# Tuning a nanobody against ribosomal RNA small subunit methyltransferase E

The target is ribosomal RNA small subunit methyltransferase E from a Chlamydiota bacterium. The site is mostly a surface of β-strands, with a few loop residues alongside, and the binder is a 121-residue nanobody.

Target sequence: MPENRFFLEDAFEKGLTVYLKGDELRHLRVMRREIGETIELVNGKNQLGHALLTHLDKETATLTLSNVIDAPPPERQLILAQALLKPKNLDLVIEKGTELGATAFWLFPGQKSEKKGLSPTQIQRCRHLTISALKQCGRLDLPDIRIMPLLADWEEFPPGNRFFGDRHSEESFRPPKGNTILFVGPEKGFSSEEKKLLSHHTQGVRIHSYVLRAETAALCFLALANFP

Starting nanobody: QVQLQESGGGLVQPGGSLRLSCAASGRGLSILVGSWFRQAPGKEREFVAVAVFELGLAFYADSVQGRFTVSRDDAKNTVYLQMNSLKPEDTAVYYCAINLKIEGKPPKTYWGQGTQVTVSS

Predicted complex (target, then binder):
């Protein structure tokens, strides 16, 4: 069970000593870990470390890596380009989208979004949600979070397969194998101007016969993308 | 400040032995962990051995298991790598990495400067 994993953004090498501080140290104490125990470390960079707790101070836990397992990076990019949502809905998309294999979240203000941007604190919350999901679901790569401008101001669209959710499209979503970016609007949907722009650069596809809430559409889109 | 001095390297025939030393200078130190790495010409640095002294645990690379031993001498603040049954493949620069506790300070890792070991006829 990965519930006892700890996060440390260091490169891991067997035989090296690393340190937990702050929130991860607090987590280690709440879990009542003791000197001599082996714990699991993840760095979000495709490494799983087995580390011995060798020393424990009030401010620092000292750990020695007894083993390191390297996993290959994801074979393709799966980017969710999500128009900003209300906080609770965005939290759900980030957390569950990480579980569903998004390799990146590109967050942009939709013309009909209530929020125009994210504060540094809100961005850090999104990162904490991806780290929490990483520790729970057992993936070893941390998704990238990127703050994007309005769609009209995007200088270029990434190469690969590009789709947006369009309930009126006659085309059902047929998930591809390669690099993919999925565009999802805010709670009130994309504007007409945004739909024109997206139709020029991406393919509009139908995800479901019912009208989906934005956060449901995002997660459904990601789930379908896992079965090319 | 803590400084590490490595010694004990040199030229040795196959089947021979060497003992590398990694001595820490400073007052009020405790050696928690002693690690050894090596780097052969044109290759990446690789793990050799690590000893977690208070726990009585040590781990070795498969290539040196049974031939190499890590130990310490607390009175001299020194970590050792005893290398027996040396092979030409053991030729490399050996680096120690010592995790030290200084009274009143959090533990910190210090690296030695590297010691050449050459195994050749």
């Amino acid at each position: 069970m990965p519930e006892n994993r700890f996060f440390l953004e260091d490169a891991f090498e067997k035989g090296l000593t690393v340190y937990l501080k702050g929130d991860e140290l607090r987590h280690l104490r709440v879990m009542r870990r003791e000197i001599g125990e082996t714990i699991e470390l993840v760095n979000g960079k495709n490494q799983l470390g087995h580390a011995l707790l060798t020393h424990l101070d009030k401010e620092t836990a000292t750990l020695t890596l007894s083993n390191v397992i390297d996993a290959p990076p994801p074979e393709r990019q799966l980017i969710l380009a999500q128009a900003l949502l209300k906080p609770k809905n965005l939290d759900l998309v980030i957390e569950k989208g990480t579980e569903l294999g998004a390799t990146a979240f590109w967050l942009f203000p939709g013309q009909k979004s209530e929020k125009k941007g994210l504060s540094p604190t809100q961005i850090q919350r999104c990162r904490h949600l991806t780290i929490s999901a990483l520790k729970q679901c057992g993936r070893l790569d941390l998704p990238d979070i990127r703050i994007m401008p309005l769609l009209a101001d995007w200088e270029e669209f990434p190469p690969g397969n590009r789709f947006f959710g369009d309930r009126h499209s006659e085309e059902s979503f047929r998930p591809p194998k390669g690099n993919t970016i999925l565009f999802v609007g805010p709670e009130k949907g994309f504007s007409s101007e945004e739909k024109k722009l997206l139709s020029h650069h991406t393919q509009g596809v139908r995800i479901h016969s019912y009208v989906l809430r934005a956060e449901t559409a995002a997660l459904c889109f990601l789930a379908l993308a896992n079965f090319p | 400040q803590v400084q590490l001095q490595e010694s004990g390297g040199g030229l040795v025939q196959p089947g021979g032995s060497l003992r590398l030393s990694c001595a820490a200078s400073g007052r009020g130190l405790s050696i928690l962990v002693g690690s050894w790495f090596r780097q052969a010409p044109g290759k990446e640095r690789e793990f050799v051995a690590v000893a977690v002294f208070e726990l009585g645990l040590a781990f070795y690379a498969d290539s040196v298991q049974g031939r190499f031993t890590v130990s310490r001498d607390d009175a001299k603040n020194t970590v050792y790598l005893q290398m027996n049954s040396l092979k030409p493949e053991d030729t490399a620069v050996y680096y120690c990495a010592i995790n030290l506790k200084i009274e009143g300070k959090p533990p910190k890792t210090y690296w030695g400067q590297g010691t050449q070991v050459t195994v050749s006829s």

Every structure and binding outcome here comes from prediction rather than measurement. Residues are numbered sequentially along each chain, not by an antibody scheme.

In the starting model, the nanobody's framework covers the target from Glu13 to Leu16. CDR2 lies against target Gly36, Leu52, Thr54, Thr64 and Ser66, CDR1 reaches target Gly15 and His55, and CDR3 meets target Thr17, Tyr19 and His55. Each candidate is built on the best design so far, called the parent sequence, and compared with it.

## 1. S30T

The binder bearing S30T is predicted to stick to the target better than the parent sequence. Neither serine nor threonine makes a steady target contact at this CDR1 position, so the contacts don't explain the gain. Threonine keeps the hydroxyl and adds a branching methyl group, which might help settle the loop. S30T is carried forward.

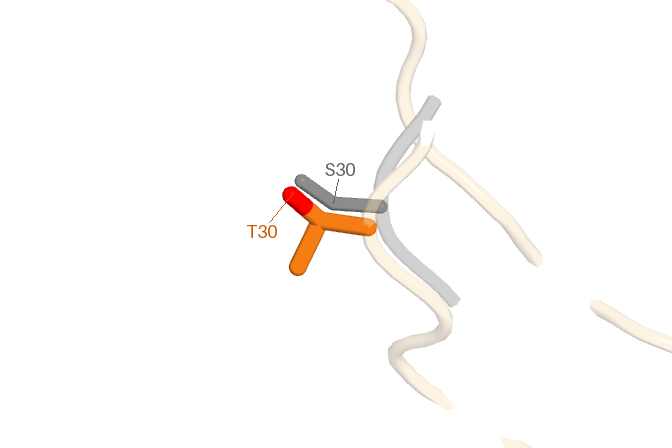
S30T has no target residue near enough to draw; in these close-ups the old side chain is gray, the new one orange and any target residues blue. Each close-up shows one of several predicted models, with close polar atoms joined by dashes; only those that persist from model to model count as bonds in the text.

## 2. V52I

With V52I, predicted affinity falls sharply. In the parent sequence, CDR2's Val52 rests against target Thr54 and Thr64, whereas the candidate cannot be placed reliably on the target. Isoleucine is only one carbon larger, which suggests that there is little spare room against these strands. Val52 stays.

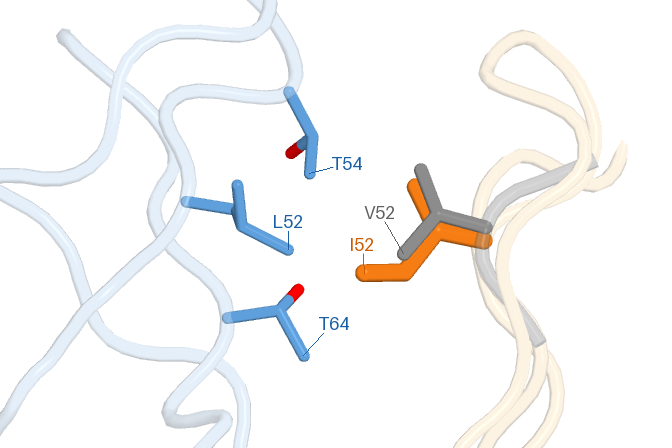
V52I, shown with target Leu52, Thr54 and Thr64.

## 3. T109N

Applied to the parent sequence, T109N strongly disfavors binding in the model. Thr109 in CDR3 hydrogen-bonds to target Tyr19, and with asparagine there, no convincing complex emerges. Asparagine can also form hydrogen bonds, so the difference may lie in geometry: its polar atoms sit farther out, and it lacks threonine's β-branch. The mutation is dropped.

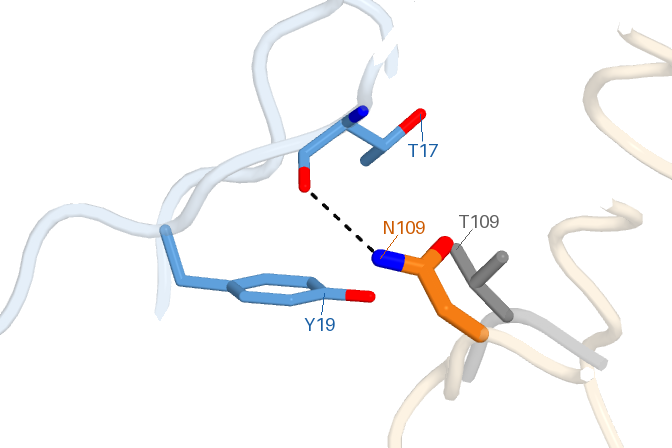
T109N beside target Thr17 and Tyr19.

## 4. S35E

The predicted effect of S35E on binding, judged against the parent sequence, is a large reduction. Ser35 in CDR1 hydrogen-bonds to the backbone of target Gly15, while the candidate has no dependable bound arrangement. Binder Phe37, Phe47 and Val50 crowd around that same glycine, so a long, charged glutamate probably finds neither room nor enough water. Ser35 is kept.

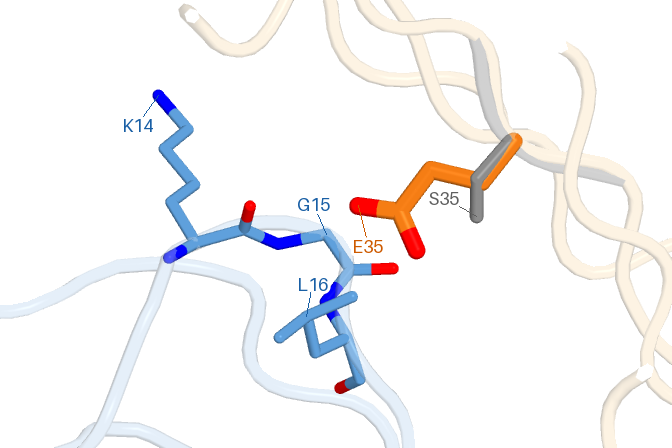
S35E laid onto the earlier design's pose, with target Lys14, Gly15 and Leu16.

## 5. L55V

When L55V is modeled, the complex is greatly destabilized. Leu55 in CDR2 lies against target Gly36, but the valine candidate's placement is too uncertain to read contacts from. Touching a glycine means reaching all the way to the backbone, and valine may simply be too short. The parent sequence keeps its leucine.

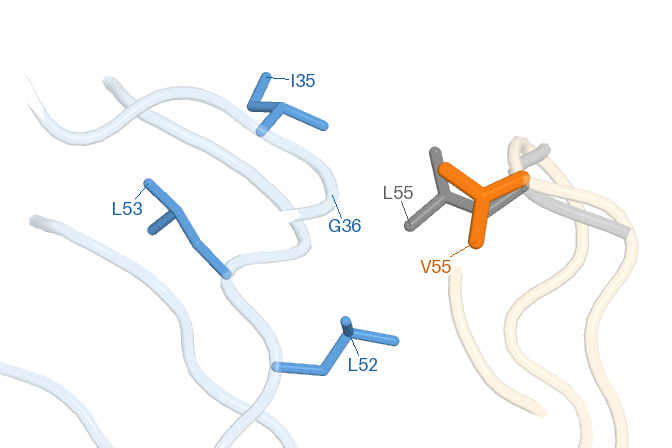
L55V superimposed on the earlier design's pose, near target Ile35, Gly36, Leu52 and Leu53.

## 6. K101G

The predicted interaction between the target and the K101G candidate suffers badly. Lys101 in CDR3 leans on target His55, and without it the model finds no trustworthy docking. Lysine's long hydrocarbon stem is useful packing material against a ring. Glycine removes that surface and also loosens the backbone, and either change could account for the loss. Lys101 remains.

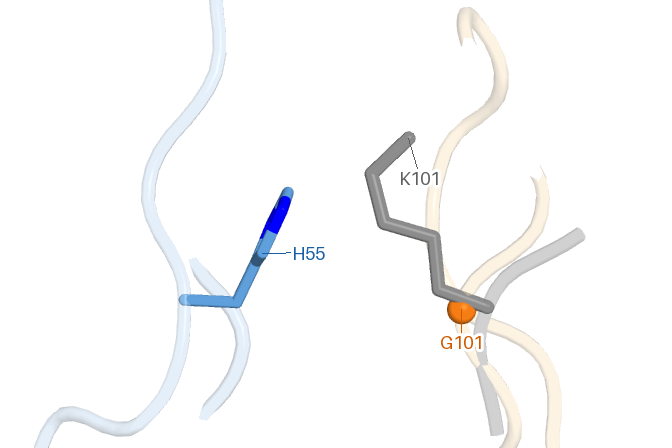
K101G next to target His55.

## 7. K108E

The binder bearing K108E is predicted to hold the target far better than the parent sequence does. Lys108 in CDR3 only grazes target Tyr19, and Glu108 does the same, so direct contacts don't account for the gain. Reversing the charge could improve longer-range electrostatics or alter the loop's preferred shape, though both are conjecture. The parent sequence becomes S30T+K108E.

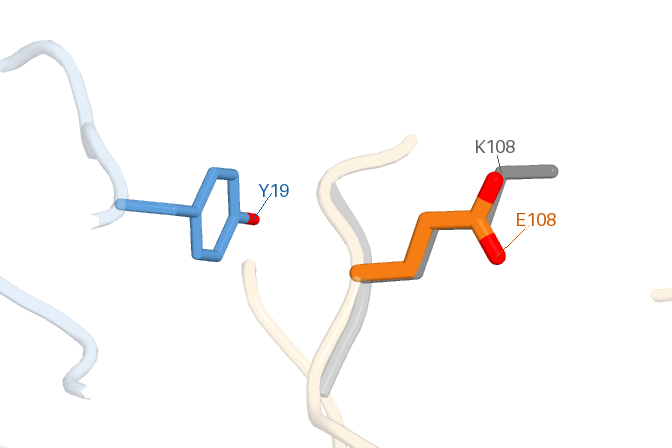
K108E, shown with target Tyr19.

## 8. L32I+P107F

With L32I+P107F, computed affinity drops steeply. Leu32 in CDR1 and Pro107 in CDR3 both sit against target His55 in the parent sequence, and the candidate yields no reliable complex. Isoleucine moves a branch point, while phenylalanine replaces a compact, rigid residue with a bulky aromatic one. Either could upset the fit around the histidine, and this candidate alone cannot separate them. Neither is adopted.

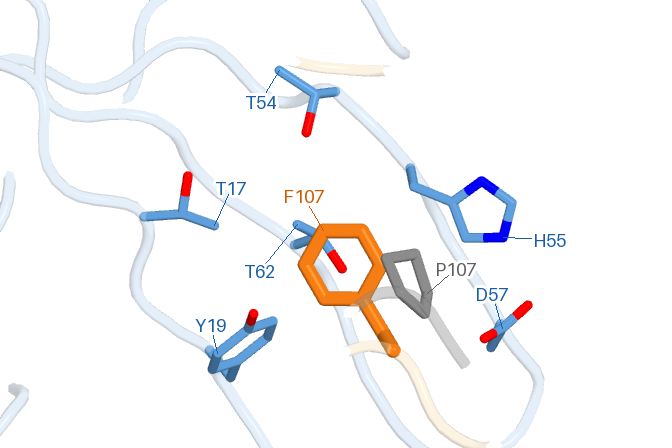
P107F laid onto the earlier design's pose, with target residues including Tyr19, His55 and Asp57.

## 9. T109N

Applied to the parent sequence that now carries K108E, T109N disfavors predicted binding. The loss is clear, though smaller than in candidate 3, and this time the contacts can be read. Where Thr109 hydrogen-bonds to target Tyr19, Asn109 bonds to that residue through both its side chain and its backbone, and also to the backbone of target Thr17.

Extra hydrogen bonding need not help, since polar groups must give up water to form it. Threonine may also suit an extended backbone beside the target strand better than asparagine does. Thr109 stays.

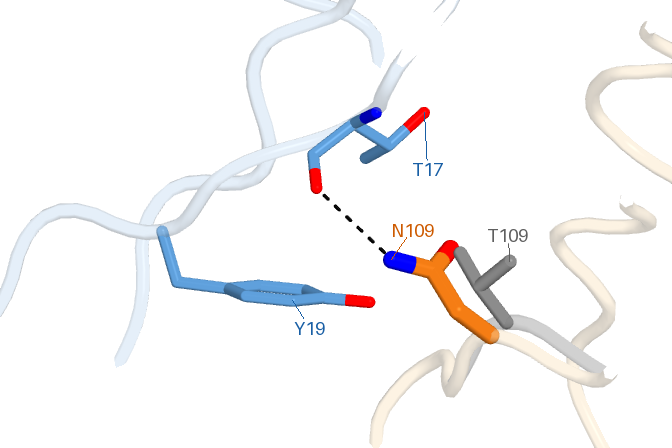
T109N with target Thr17 and Tyr19 drawn alongside.

## 10. V52I

The effect of V52I on modeled binding, judged against the current parent sequence, is a large reduction. Ile52 keeps valine's contacts with target Thr54 and Thr64 and also reaches target Leu52, so no lost contact at this position explains it. The larger side chain may nudge CDR2 away from its best fit. With the same result in two backgrounds, a size limit looks plausible, and valine is retained.

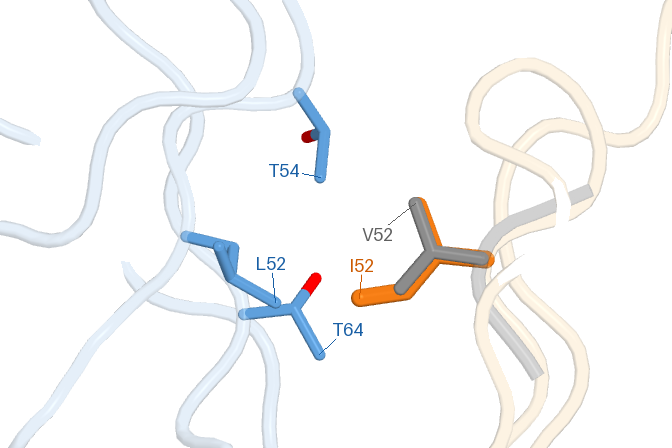
V52I among target Leu52, Thr54 and Thr64.

## 11. A58T

When A58T is modeled, the stability of the complex is essentially unaffected. Position 58 lies in CDR2 between binder Leu57 and Phe59, which both touch target Leu52, but neither alanine nor threonine makes a lasting target contact there. Neighboring side chains in an extended segment tend to point opposite ways, so this one probably faces away. The mutation is not carried forward.

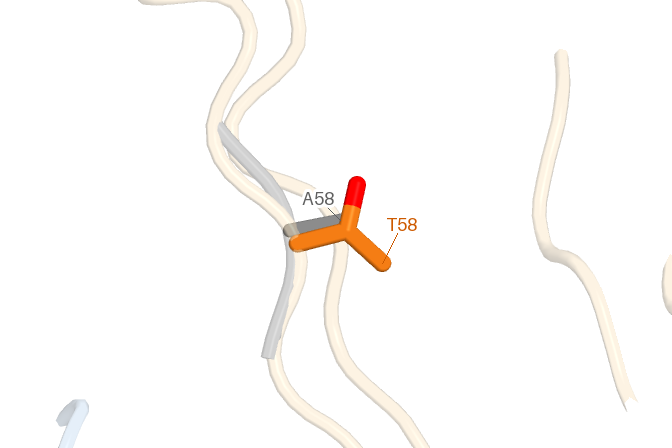
A58T, with no target residue close enough to be drawn.

## 12. L32I

The predicted interaction between the target and the L32I candidate is about the same as for the parent sequence. Leu32 sits against target His55, whereas Ile32 only brushes target Thr54 and His55, so close packing from this position seems dispensable. That points to P107F, alone or through the pairing, as the likely problem in candidate 8. With nothing gained, Leu32 stays.

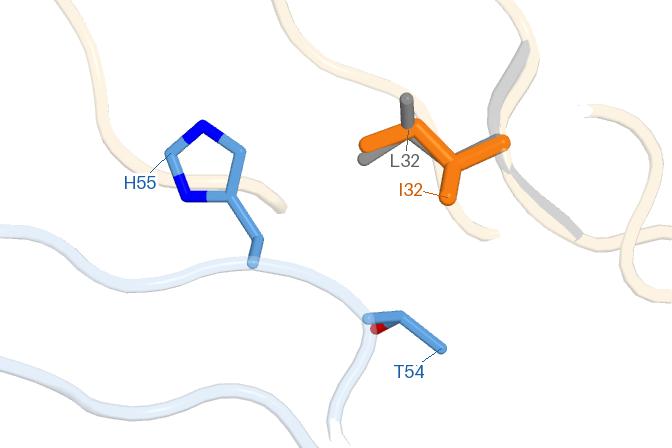
L32I beside target Thr54 and His55.

## 13. P107L

The binder bearing P107L is expected to stick to the target far worse than the parent sequence. Pro107 nestles against target His55, and the leucine candidate has no well-defined position on the target. Leucine and phenylalanine are both hydrophobic, so that property is apparently not enough here. Proline probably matters for its compact shape, its restraint on the CDR3 backbone, or both, and it is kept.

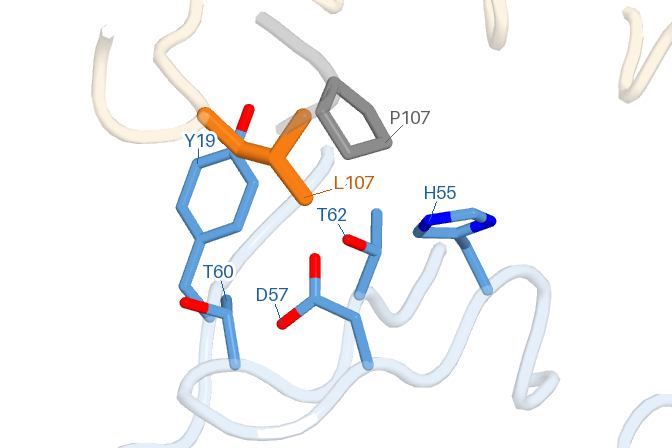
P107L with target Tyr19, His55, Asp57, Thr60 and Thr62.

## 14. L57K+P106S

With L57K+P106S, predicted affinity rises. In CDR2, Lys57 rests on target Leu52 as leucine did, presumably using its hydrocarbon stem while leaving the charge in water. In CDR3, Pro106 hardly reaches target Asp57, whereas Ser106 hydrogen-bonds to it. Elsewhere, binder Val52 loses its contact with target Thr54.

A hydroxyl is a good partner for a carboxylate, which makes the new bond an attractive explanation. However, neither mutation is tested alone, so the credit belongs to the pair. Both join the parent sequence.

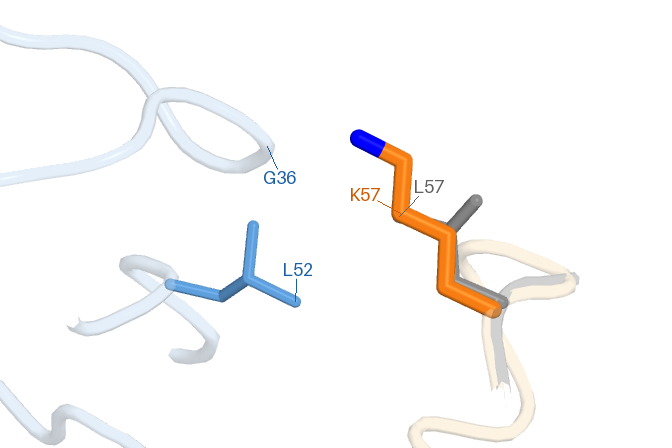
L57K, shown with target Gly36 and Leu52.

## 15. V33Y+S35H

Applied to the parent sequence, V33Y+S35H heavily disfavors computed binding. In CDR1, Val33 touches target Thr64 and Ser35 hydrogen-bonds to the backbone of target Gly15. With both replaced by larger rings, no credible bound structure is found. Crowding is a reasonable guess and would agree with S35E, but the blame cannot be assigned to either mutation. Both are discarded.

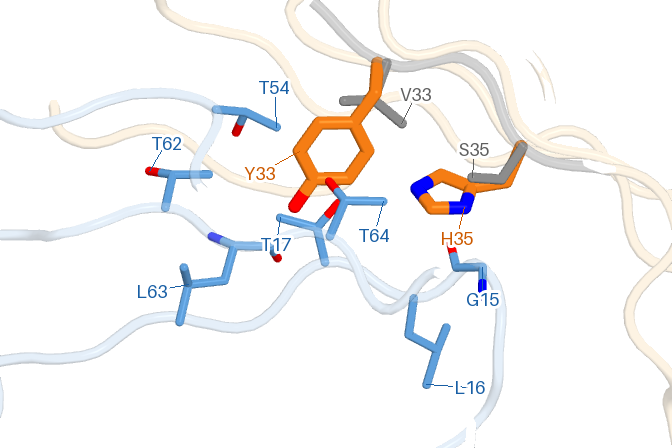
V33Y+S35H laid onto the earlier design's pose, with target residues including Gly15, Thr17, Thr54 and Thr64.

## 16. T109Y

The predicted effect of T109Y on binding, relative to the parent sequence, is a reduction. Thr109 hydrogen-bonds to target Tyr19 through both backbone and side chain. Tyr109 keeps the backbone bond, adds a bond to the backbone of target Thr17, and lies across target Leu16, Thr17 and Tyr19. Binder Val52 also regains its contact with target Thr54.

The side-chain bond to target Tyr19 is gone, but that cannot be the whole story, because asparagine keeps such a bond and also fares worse. Both replacements lack threonine's small, β-branched shape, which may be what this position needs. Thr109 is kept.

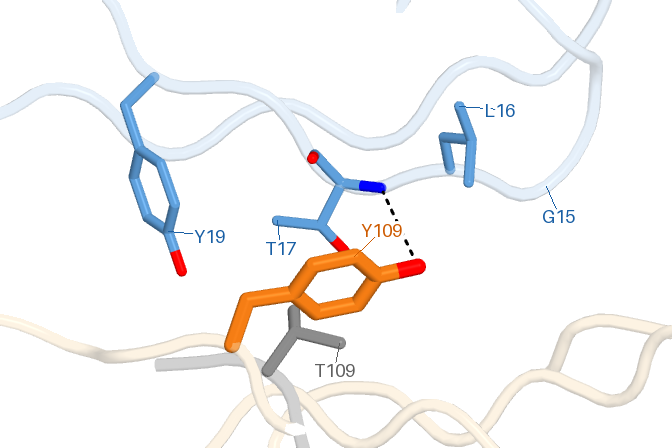
T109Y with target Gly15, Leu16, Thr17 and Tyr19.

## The resulting design

The best design is candidate 14, which carries S30T+L57K+P106S+K108E. It is predicted to bind far better than the starting nanobody, and its interface is modeled with confidence.

Final sequence: QVQLQESGGGLVQPGGSLRLSCAASGRGLTILVGSWFRQAPGKEREFVAVAVFELGKAFYADSVQGRFTVSRDDAKNTVYLQMNSLKPEDTAVYYCAINLKIEGKSPETYWGQGTQVTVSS

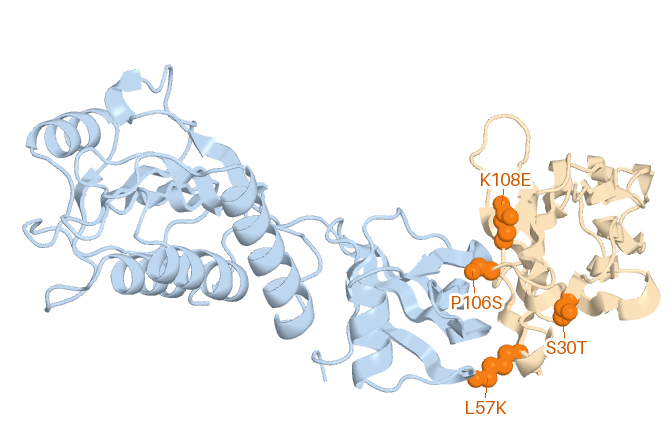
The whole final complex, with the target pale blue, the binder pale orange and the side chains that differ from the start as orange spheres.

## What this target wants from a binder

Around target Gly15, the predictions favor a small hydrogen-bonding residue, binder Ser35. Binder Phe37, Phe47, Val50 and Trp111 supply hydrophobic packing along that stretch, and Arg45 forms a salt bridge with target Glu13, although none of these is varied.

Across the strands, the predictions favor closely matched sizes: binder Val52 against target Leu52 and Thr64, and binder Leu55 reaching target Gly36. In CDR3 they favor the long Lys101 and compact Pro107 against target His55, and the small, polar Thr109 at target Tyr19. Binder positions 32 and 58 each tolerate the modest change tried.

The predicted gains come from Thr30 and Glu108, which make little or no target contact, and from Lys57 with Ser106, which meet target Leu52 and Asp57 respectively. The models argue against enlarging binder positions 35, 52, 107 or 109, adding rings at 33 and 35 together, or shortening 55 or 101. At this site, even a conservative mutation that adds contacts can weaken predicted binding.